Fitting a nanobody to a bacterial DNA repair methyltransferase

The site on this bacterial methylated-DNA--protein-cysteine methyltransferase poses a mixed chemical problem. Hydrophobic helix side chains and a phenylalanine lie beside loops rich in glutamate and glycine, so a binder has to cover greasy surface without leaving charges and backbone groups stranded. All structures and outcomes here are computed predictions, with no experimental confirmation.

Target sequence: MSSIFQSIHKLVAKIPPGRVATYGQIAAMLGVPGGARTVGWAMHGLPEGSEVPWHRVVGAGGLVRLPEFEGKAVQVILLRQEDVEVDGRGRIDLERFQWTAE

Starting nanobody: QVQLVESGGGMVQPGGSLRLSCAASGFTFSSSLMHWVRRAPGKGPEWVSTISPDDSDSYYADSVKGRFTISRDNAKNTLYLQMNSLKPEDTALYYCAKYRSTTGFFFISDLYWGQGTQVTVSS

Predicted structure:
């Protein structure tokens, strides 16, 4: 696993329950070459059984972008269990739920 | 060994109803997200619905919202799909499914699923 993937995983692990971050937000915070796409690949690279809260990373505009067979419904349900409101199209109000990292 | 056995399919007229069941064994059912997937003749698989482990939340494909209800009985290790207002386009082989892992990899190749139960909606 590359060191940039490890850095992405460590940052994502800091997102608290009930908050979300966008792929672009994570990329900007770390200065990731390749931007949001590289963050996406790092999420796909998580090992089985990882406790990294991948479900708290969402697409631009607060959209859960995963295809149906690549975990969209799983992500929506996991977020709702943390009291993040997700509408029927998978959209989240970032003004209410976006992580403001400190 | 994960085992999923679907039942309850059959032939029904448009507008009718069916209730599908899935008997699960070989894993901790009450801790697993569960899914229904269907495959219509000549088409690839289509995700239908997902339910949380504790039955507190569910999510549906747009094509079935308001007509289908996913539910579970954790004491009996059984998943259900109540199908109402059935249409000819609901004709498919219906599968009960779970992902191997809840982290990182949710490809169709990572699903455990049963043999399926046939639902045929025709007049």
């Amino acid at each position: 696993m590359s060191s940039i993937f490890q850095s992405i995983h460590k940052l994502v692990a800091k997102i608290p329950p009930g908050r979300v971050a966008t792929y672009g937000q994570i990329a900007a915070m770390l200065g990731v070459p390749g931007g949001a796409r590289t963050v996406g690949w790092a999420m796909h690279g998580l090992p089985e059984g990882s406790e990294v809260p991948w479900h708290r990373v969402v697409g631009a505009g607060g959209l859960v972008r995963l295809p149906e067979f690549e975990g969209k419904a799983v992500q929506v349900i996991l977020l709702r269990q943390e009291d993040v409101e997700v509408d029927g199209r998978g959209r989240i109000d970032l003004e209410r739920f976006q992580w403001t990292a400190e | 060994q994960v085992q999923l056995v679907e039942s309850g399919g059959g032939m029904v007229q448009p507008g009718g109803s069916l209730r599908l069941s899935c008997a699960a064994s070989g894993f901790t059912f009450s801790s697993s997200l569960m899914h229904w997937v269907r495959r219509a003749p000549g088409k690839g698989p289509e995700w239908v619905s997902t339910i949380s482990p504790d039955d507190s939340d569910s999510y549906y494909a747009d094509s079935v919202k308001g007509r289908f209800t996913i539910s579970r009985d954790n004491a009996k290790n059984t998943l259900y799909l109540q199908m109402n207002s059935l249409k000819p386009e609901d004709t498919a082989l219906y599968y009960c499914a779970k992902y191997r892992s809840t982290t990182g990899f949710f490809f169709i190749s990572d699903l455990y699923w049963g043999q399926g139960t046939q639902v045929t909606v025709s007049s």

Numbering runs sequentially along each chain and follows no antibody scheme. At the start, the binder's framework residues V37, P45 and W47 gather around target F69, its CDR1 and CDR2 loops meet the helix carrying target A73 and I77, and CDR3 reaches the loops around target E48 and E70. Edits are always to the binder, and each variant is compared with the parent sequence, the best design so far.

Q: Could Y59Q in CDR2, with T102V and G104M in CDR3, cost the binder some of its grip?

A: Yes, the predicted grip loosens. In the parent sequence, Y59 lies against target A73, V76 and I77 and hydrogen-bonds to the backbone of target G88, while the T102 backbone bonds to target W54. The variant cannot be placed reliably, so the responsible edit is unknown.

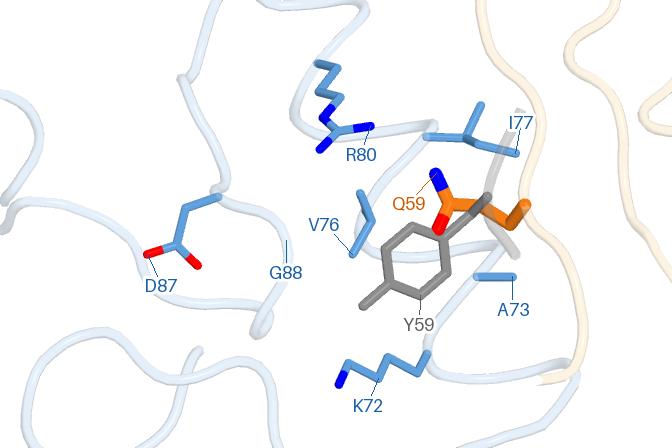
Y59Q beside target A73, V76, I77 and G88, with the old side chain gray, the new one orange and target residues blue. Only one of the repeated predictions is pictured each time, with dashes for its possible hydrogen bonds; the text follows the consensus of the predictions, so the two can differ.

Q: Do R100K and T103A in CDR3 make the association less stable?

A: No, predicted stability is about the same, and the parent sequence stays. Lysine, like arginine, only grazes target E48. Alanine gives up the hydrogen bond from T103 to the backbone of target G49, which suggests that this bond is dispensable here.

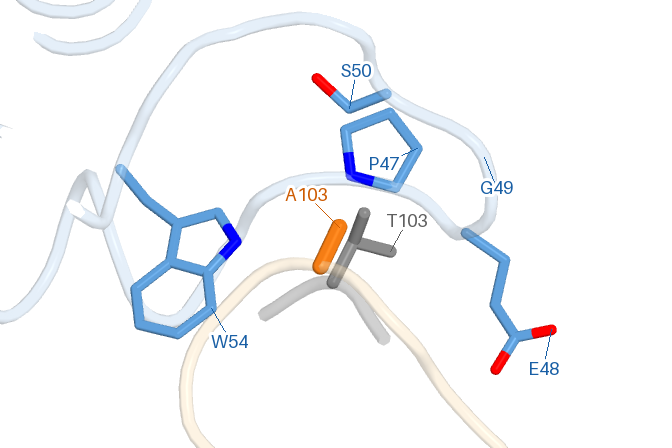
T103A beside target G49, S50 and W54.

Q: Is the variant with S52T and D54S in CDR2 going to bind worse?

A: Yes, it is predicted to bind far worse. Binder S52 and D54 only brush the helix near target Q81, and the variant has no dependable placement. Adding a branch and removing a charge might disturb the CDR2 turn, but such light contacts do not explain the loss.

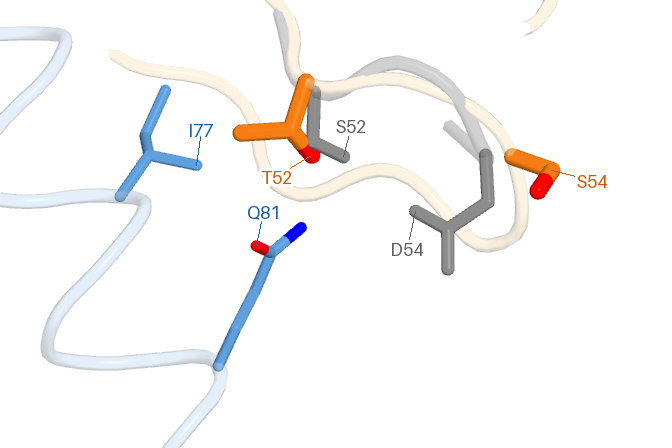
S52T and D54S overlaid on the earlier pose, near target I77 and Q81.

Q: Could L33P in CDR1 and Y99L in CDR3 loosen the binder's grip?

A: Yes, the predicted grip loosens greatly, and no trustworthy binding geometry emerges. In the parent sequence, L33 covers target V74 and I77, and Y99 hydrogen-bonds to the backbone of target F69. Leucine has no hydroxyl for that bond and proline may distort the backbone, so either edit could be responsible.

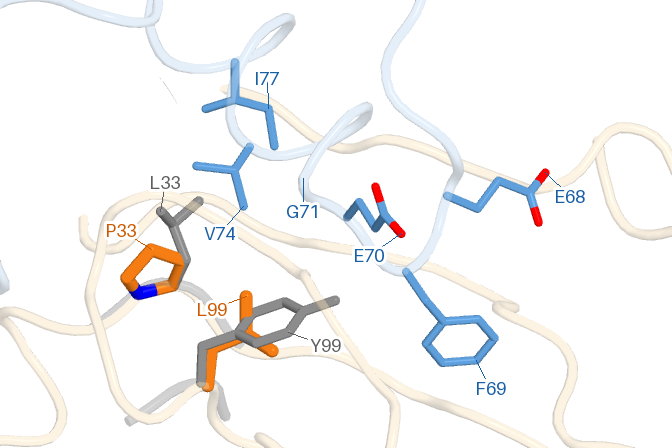
Y99L and L33P overlaid on the earlier pose, near target F69, V74 and I77.

Q: Do Y59V in CDR2 and F105R in CDR3 destabilize the association?

A: No, the modelled association becomes more stable, and both edits enter the parent sequence. Valine keeps the hydrophobic contacts with target A73, V76 and I77 but lets go of target G88. Arginine only skims target H44, where phenylalanine rests before the edit. These contacts do not explain the gain, though they suggest that a small hydrophobic residue suffices at 59.

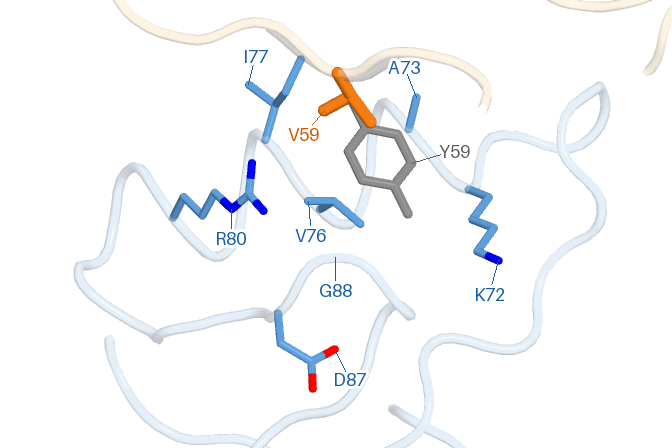
Y59V beside target A73, V76, I77 and G88.

Q: Is the variant with R105L and F106Y in CDR3 going to bind worse?

A: Yes, predicted binding is worse. Leucine settles against target H44 and L66, and tyrosine keeps phenylalanine's contacts with target W54, E70, G71 and V74. Lost packing is therefore an unlikely cause. Removing a positive charge near an acidic surface, or partly burying a hydroxyl, may be the cost.

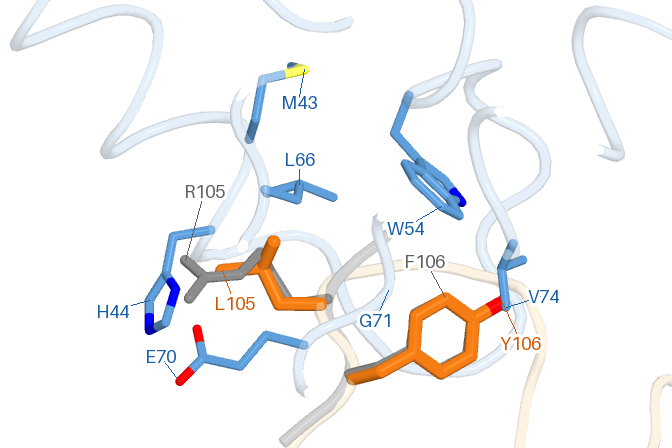
F106Y and R105L among target H44, W54, L66 and V74.

Q: Could T50Y in CDR2, with G104F and R105L in CDR3, cost some grip?

A: Yes, the predicted grip is far looser, and the binder's position becomes uncertain. In the parent sequence, T50 fits against target A73 and I77, and G104 sits just beside target W54. Aromatic rings may be too bulky for these places, although R105L could contribute too.

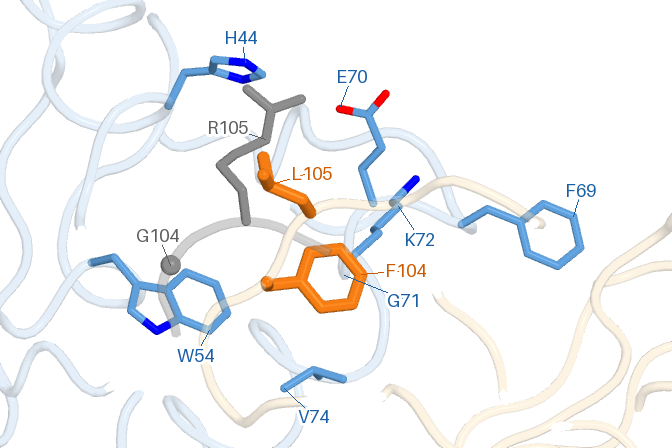
G104F and R105L overlaid on the earlier pose, near target H44, W54 and E70.

Q: Do S52I in CDR2 and T103W and F106H in CDR3 make the complex less stable?

A: Yes, it is predicted to be far less stable. Isoleucine gains contact with target I77 and Q81, but residue 103 moves from target G49 to target L78, and histidine loses phenylalanine's hold on target W54 and G71. CDR3 appears to rearrange, and new hydrogen bonds from binder K65 and R105 do not compensate.

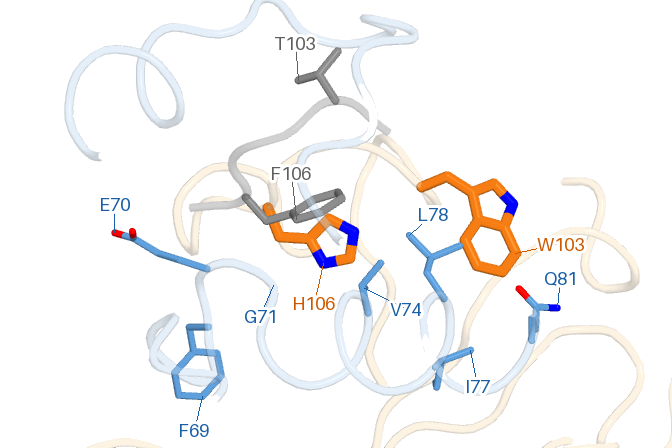
F106H and T103W near target E70, V74 and L78.

Q: Will the variant with G104A and F106G in CDR3 bind worse?

A: Yes, it is expected to. Alanine makes only glancing contact with target G49 and W54, while glycine at 106 gives up the packing against target W54 and V74. Uncovering that hydrophobic patch is a plausible cost, even though binder R105 now leans on target W54 and L66.

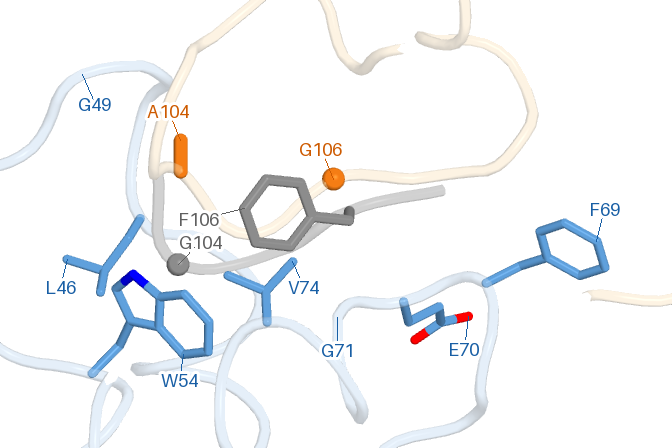
F106G and G104A near target G49, W54, G71 and V74.

Q: Could F106P and F107K in CDR3 weaken the binder's grip?

A: No, the predicted grip tightens, and both edits are carried forward. Proline still covers target W54, G71 and V74, and its ring may steady the loop. Lysine trades aromatic contact with target H44 and E70 for hydrogen bonds to the backbone of target H44 and L46, whose carbonyls suit its ammonium group. Binder R100 also gains a salt bridge to target E48, and the I108 backbone bonds to target E70. The credit belongs to the pair.

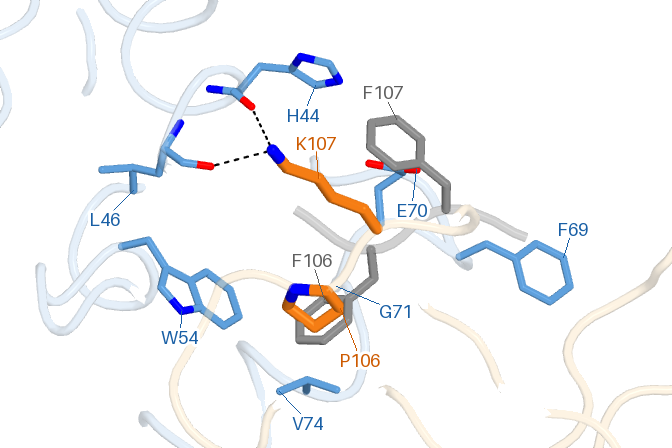
F106P and F107K among target H44, L46, W54 and V74.

Q: Do R105M and K107T in CDR3 make the association less stable?

A: Yes, computed stability falls. Methionine nestles among target M43, H44, W54 and L66 but lacks arginine's hydrogen bond to the target M43 backbone. The short threonine loses both of lysine's backbone bonds. Extra hydrophobic contact seems a poor exchange for two positively charged donors.

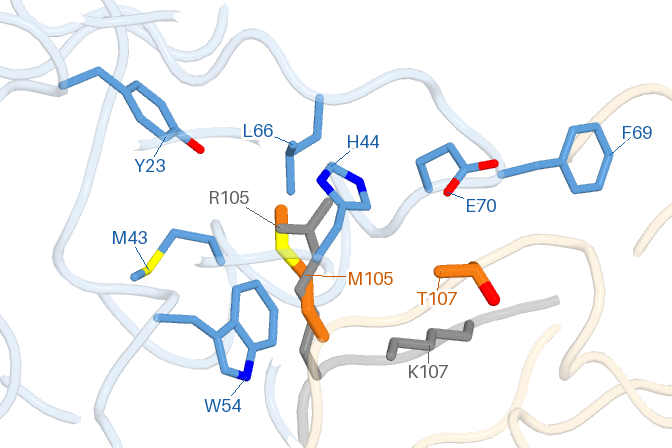
R105M and K107T near target M43, H44, W54 and E70.

Q: Is the variant with Y99F, G104N and R105L in CDR3 going to bind worse?

A: Yes, far worse in the prediction. Phenylalanine meets target V74 but lacks the hydroxyl that bonds to the target F69 backbone, and leucine drops the bond to target M43. The links from binder K107 to target L46 and from binder I108 to target E70 also vanish. Asparagine's new contacts with target E48 and W54 apparently cannot make up for this thinner network.

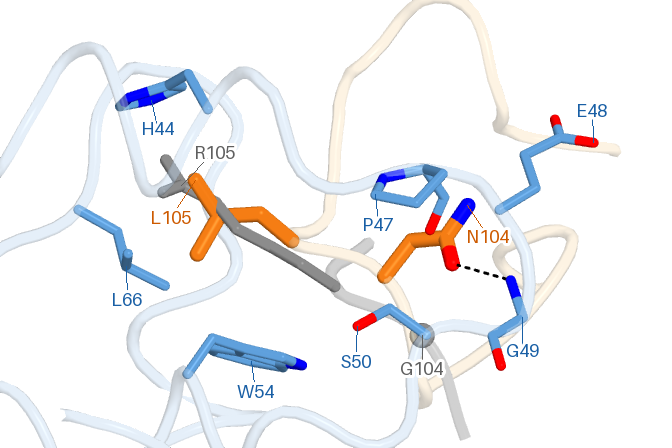
R105L and G104N near target H44, E48, W54 and L66.

Q: Could S58Y in CDR2, with P106Y and D110H in CDR3, cost some grip?

A: No, the predicted grip stays about as before, and the parent sequence is kept. Residue 58 still hardly reaches target R80, and Y106 covers the same patch as proline. Histidine replaces a repulsive negative charge near target E48 with direct contact. That relief, with new contacts from binder D57 and T103, may offset the hydrogen bonds lost from binder K107 and I108.

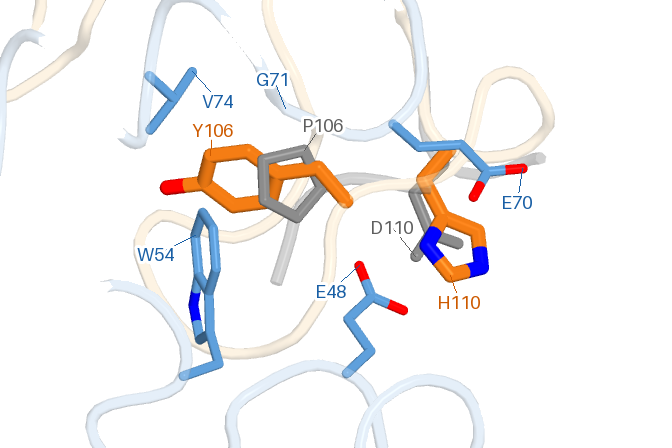
P106Y and D110H near target E48, W54, G71 and V74.

Q: Do S101T and L111V in CDR3 destabilize the complex?

A: Yes, the modelled complex is less stable. Threonine, like serine, stays at the fringe of target E48 and G49. Valine is shorter than leucine and no longer reaches target F69, so the loss may come from opening the hydrophobic enclosure around that ring.

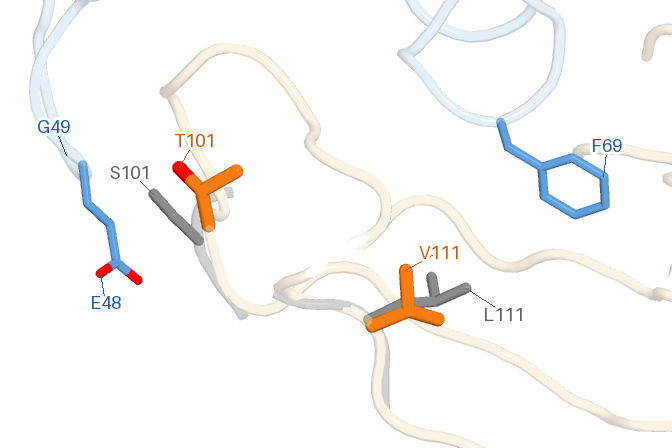
S101T and L111V near target E48, G49 and F69.

Q: Will the variant with V59L in CDR2 and R105L in CDR3 bind worse?

A: Yes, weaker binding is predicted. L59 adds contact with target V76, and L105 stays against target H44 and W54. However, hydrogen bonds to target M43, L46 and E70 disappear, which again suggests that added packing does not replace the polar contacts of CDR3.

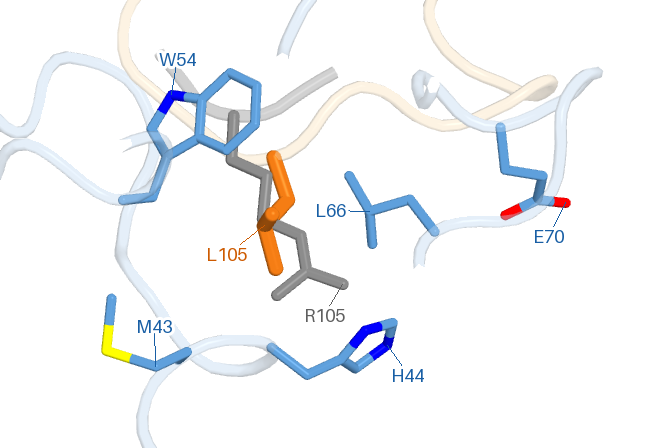
R105L beside target M43, H44 and W54.

Q: Could S101Y, I108W and D110N in CDR3 cost the binder some of its grip?

A: No, the predicted grip tightens, and this variant becomes the parent sequence. Tyrosine reaches across target E48 and G49 and hydrogen-bonds to the glutamate. Asparagine turns a like-charge encounter with that glutamate into another hydrogen bond. Tryptophan preserves isoleucine's contact with target F69 and its backbone bond to target E70. Binder R100 loses its salt bridge, but the G104 backbone gains bonds to target S50 and W54. Better pairing with target E48 is a likely contributor, though no edit is tested alone.

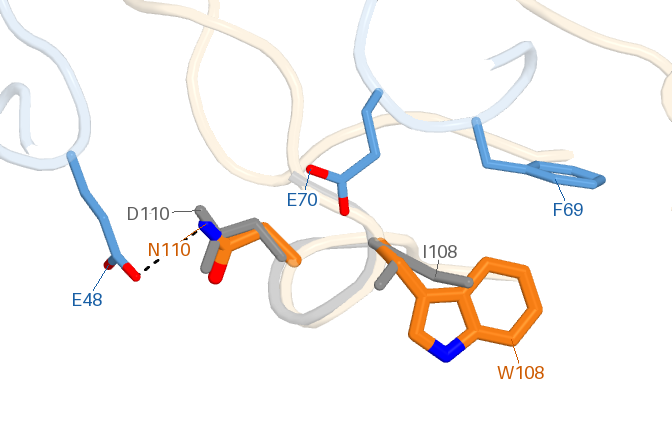
I108W and D110N beside target E48, F69 and E70.

Q: Do K107T and L111Y in CDR3 make the association less stable?

A: Yes, predicted stability drops. Threonine again forfeits the bonds to the backbone of target H44 and L46. Tyrosine, despite its size, touches target F69 less than leucine does, and binder Y99 loses its bond to that residue. Either edit could account for the decline.

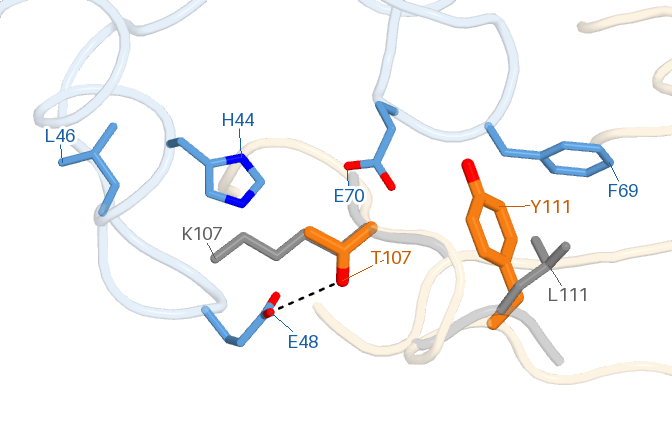
K107T and L111Y near target H44, L46 and F69.

Q: Is the variant with I51V in CDR2 and P106Y in CDR3 going to bind worse?

A: Yes, computed binding is worse. Residue 51 remains marginal to target I77. Tyrosine keeps only target V74 of proline's three partners, and the bonds from binder Y101 to target E48 and from binder W108 to target E70 are lost. Since an earlier variant tolerates P106Y, its effect probably depends on the surrounding loop.

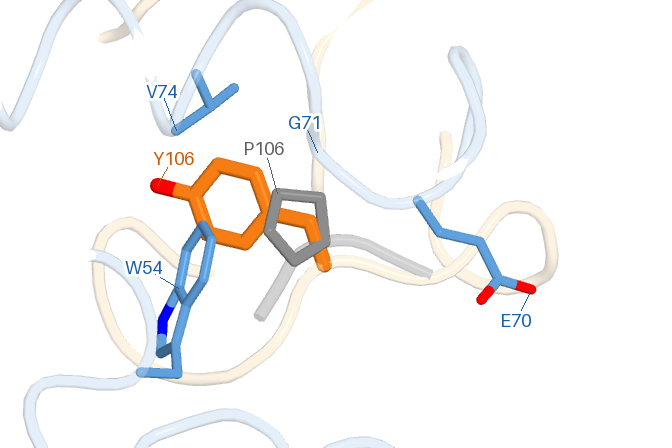
P106Y near target W54, E70, G71 and V74.

The best design overall carries Y59V, S101Y, F105R, F106P, F107K, I108W and D110N. It is predicted to bind far better than the starting nanobody, and its interface is modelled with confidence.

Final sequence: QVQLVESGGGMVQPGGSLRLSCAASGFTFSSSLMHWVRRAPGKGPEWVSTISPDDSDSVYADSVKGRFTISRDNAKNTLYLQMNSLKPEDTALYYCAKYRYTTGRPKWSNLYWGQGTQVTVSS

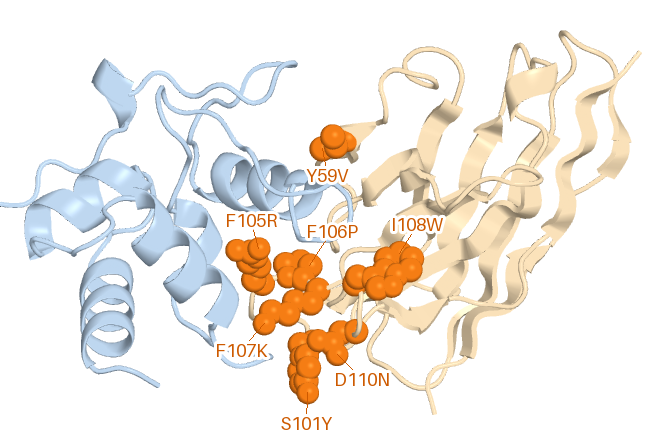
The whole final complex, with the target pale blue, the binder pale orange and side chains that differ from the start as orange spheres.

The predictions favor a binder that covers the hydrophobic patches and offers hydrogen bond donors to the loops beside them. Binder V37, P45, W47, W108 and L111 enclose target F69, while Y99 bonds to its backbone. Modestly sized side chains at binder 33, 50 and 59 fit the helix around target I77, next to the salt bridge from binder D57 to target R80. In CDR3, the favored residues are proline at 106 against target W54 and V74, long positive side chains at 105 and 107, and neutral donors at 101 and 110 for target E48.

Because the edits come in groups, the warnings are patterns rather than proof. The predictions disfavor variants that put a side chain on binder G104, leucine or methionine at 105, glycine or histidine at 106, or threonine at 107, as well as those that replace binder S52, Y99 or L111. More hydrophobic contact is best avoided when it comes at the price of hydrogen bonds to the target's backbone.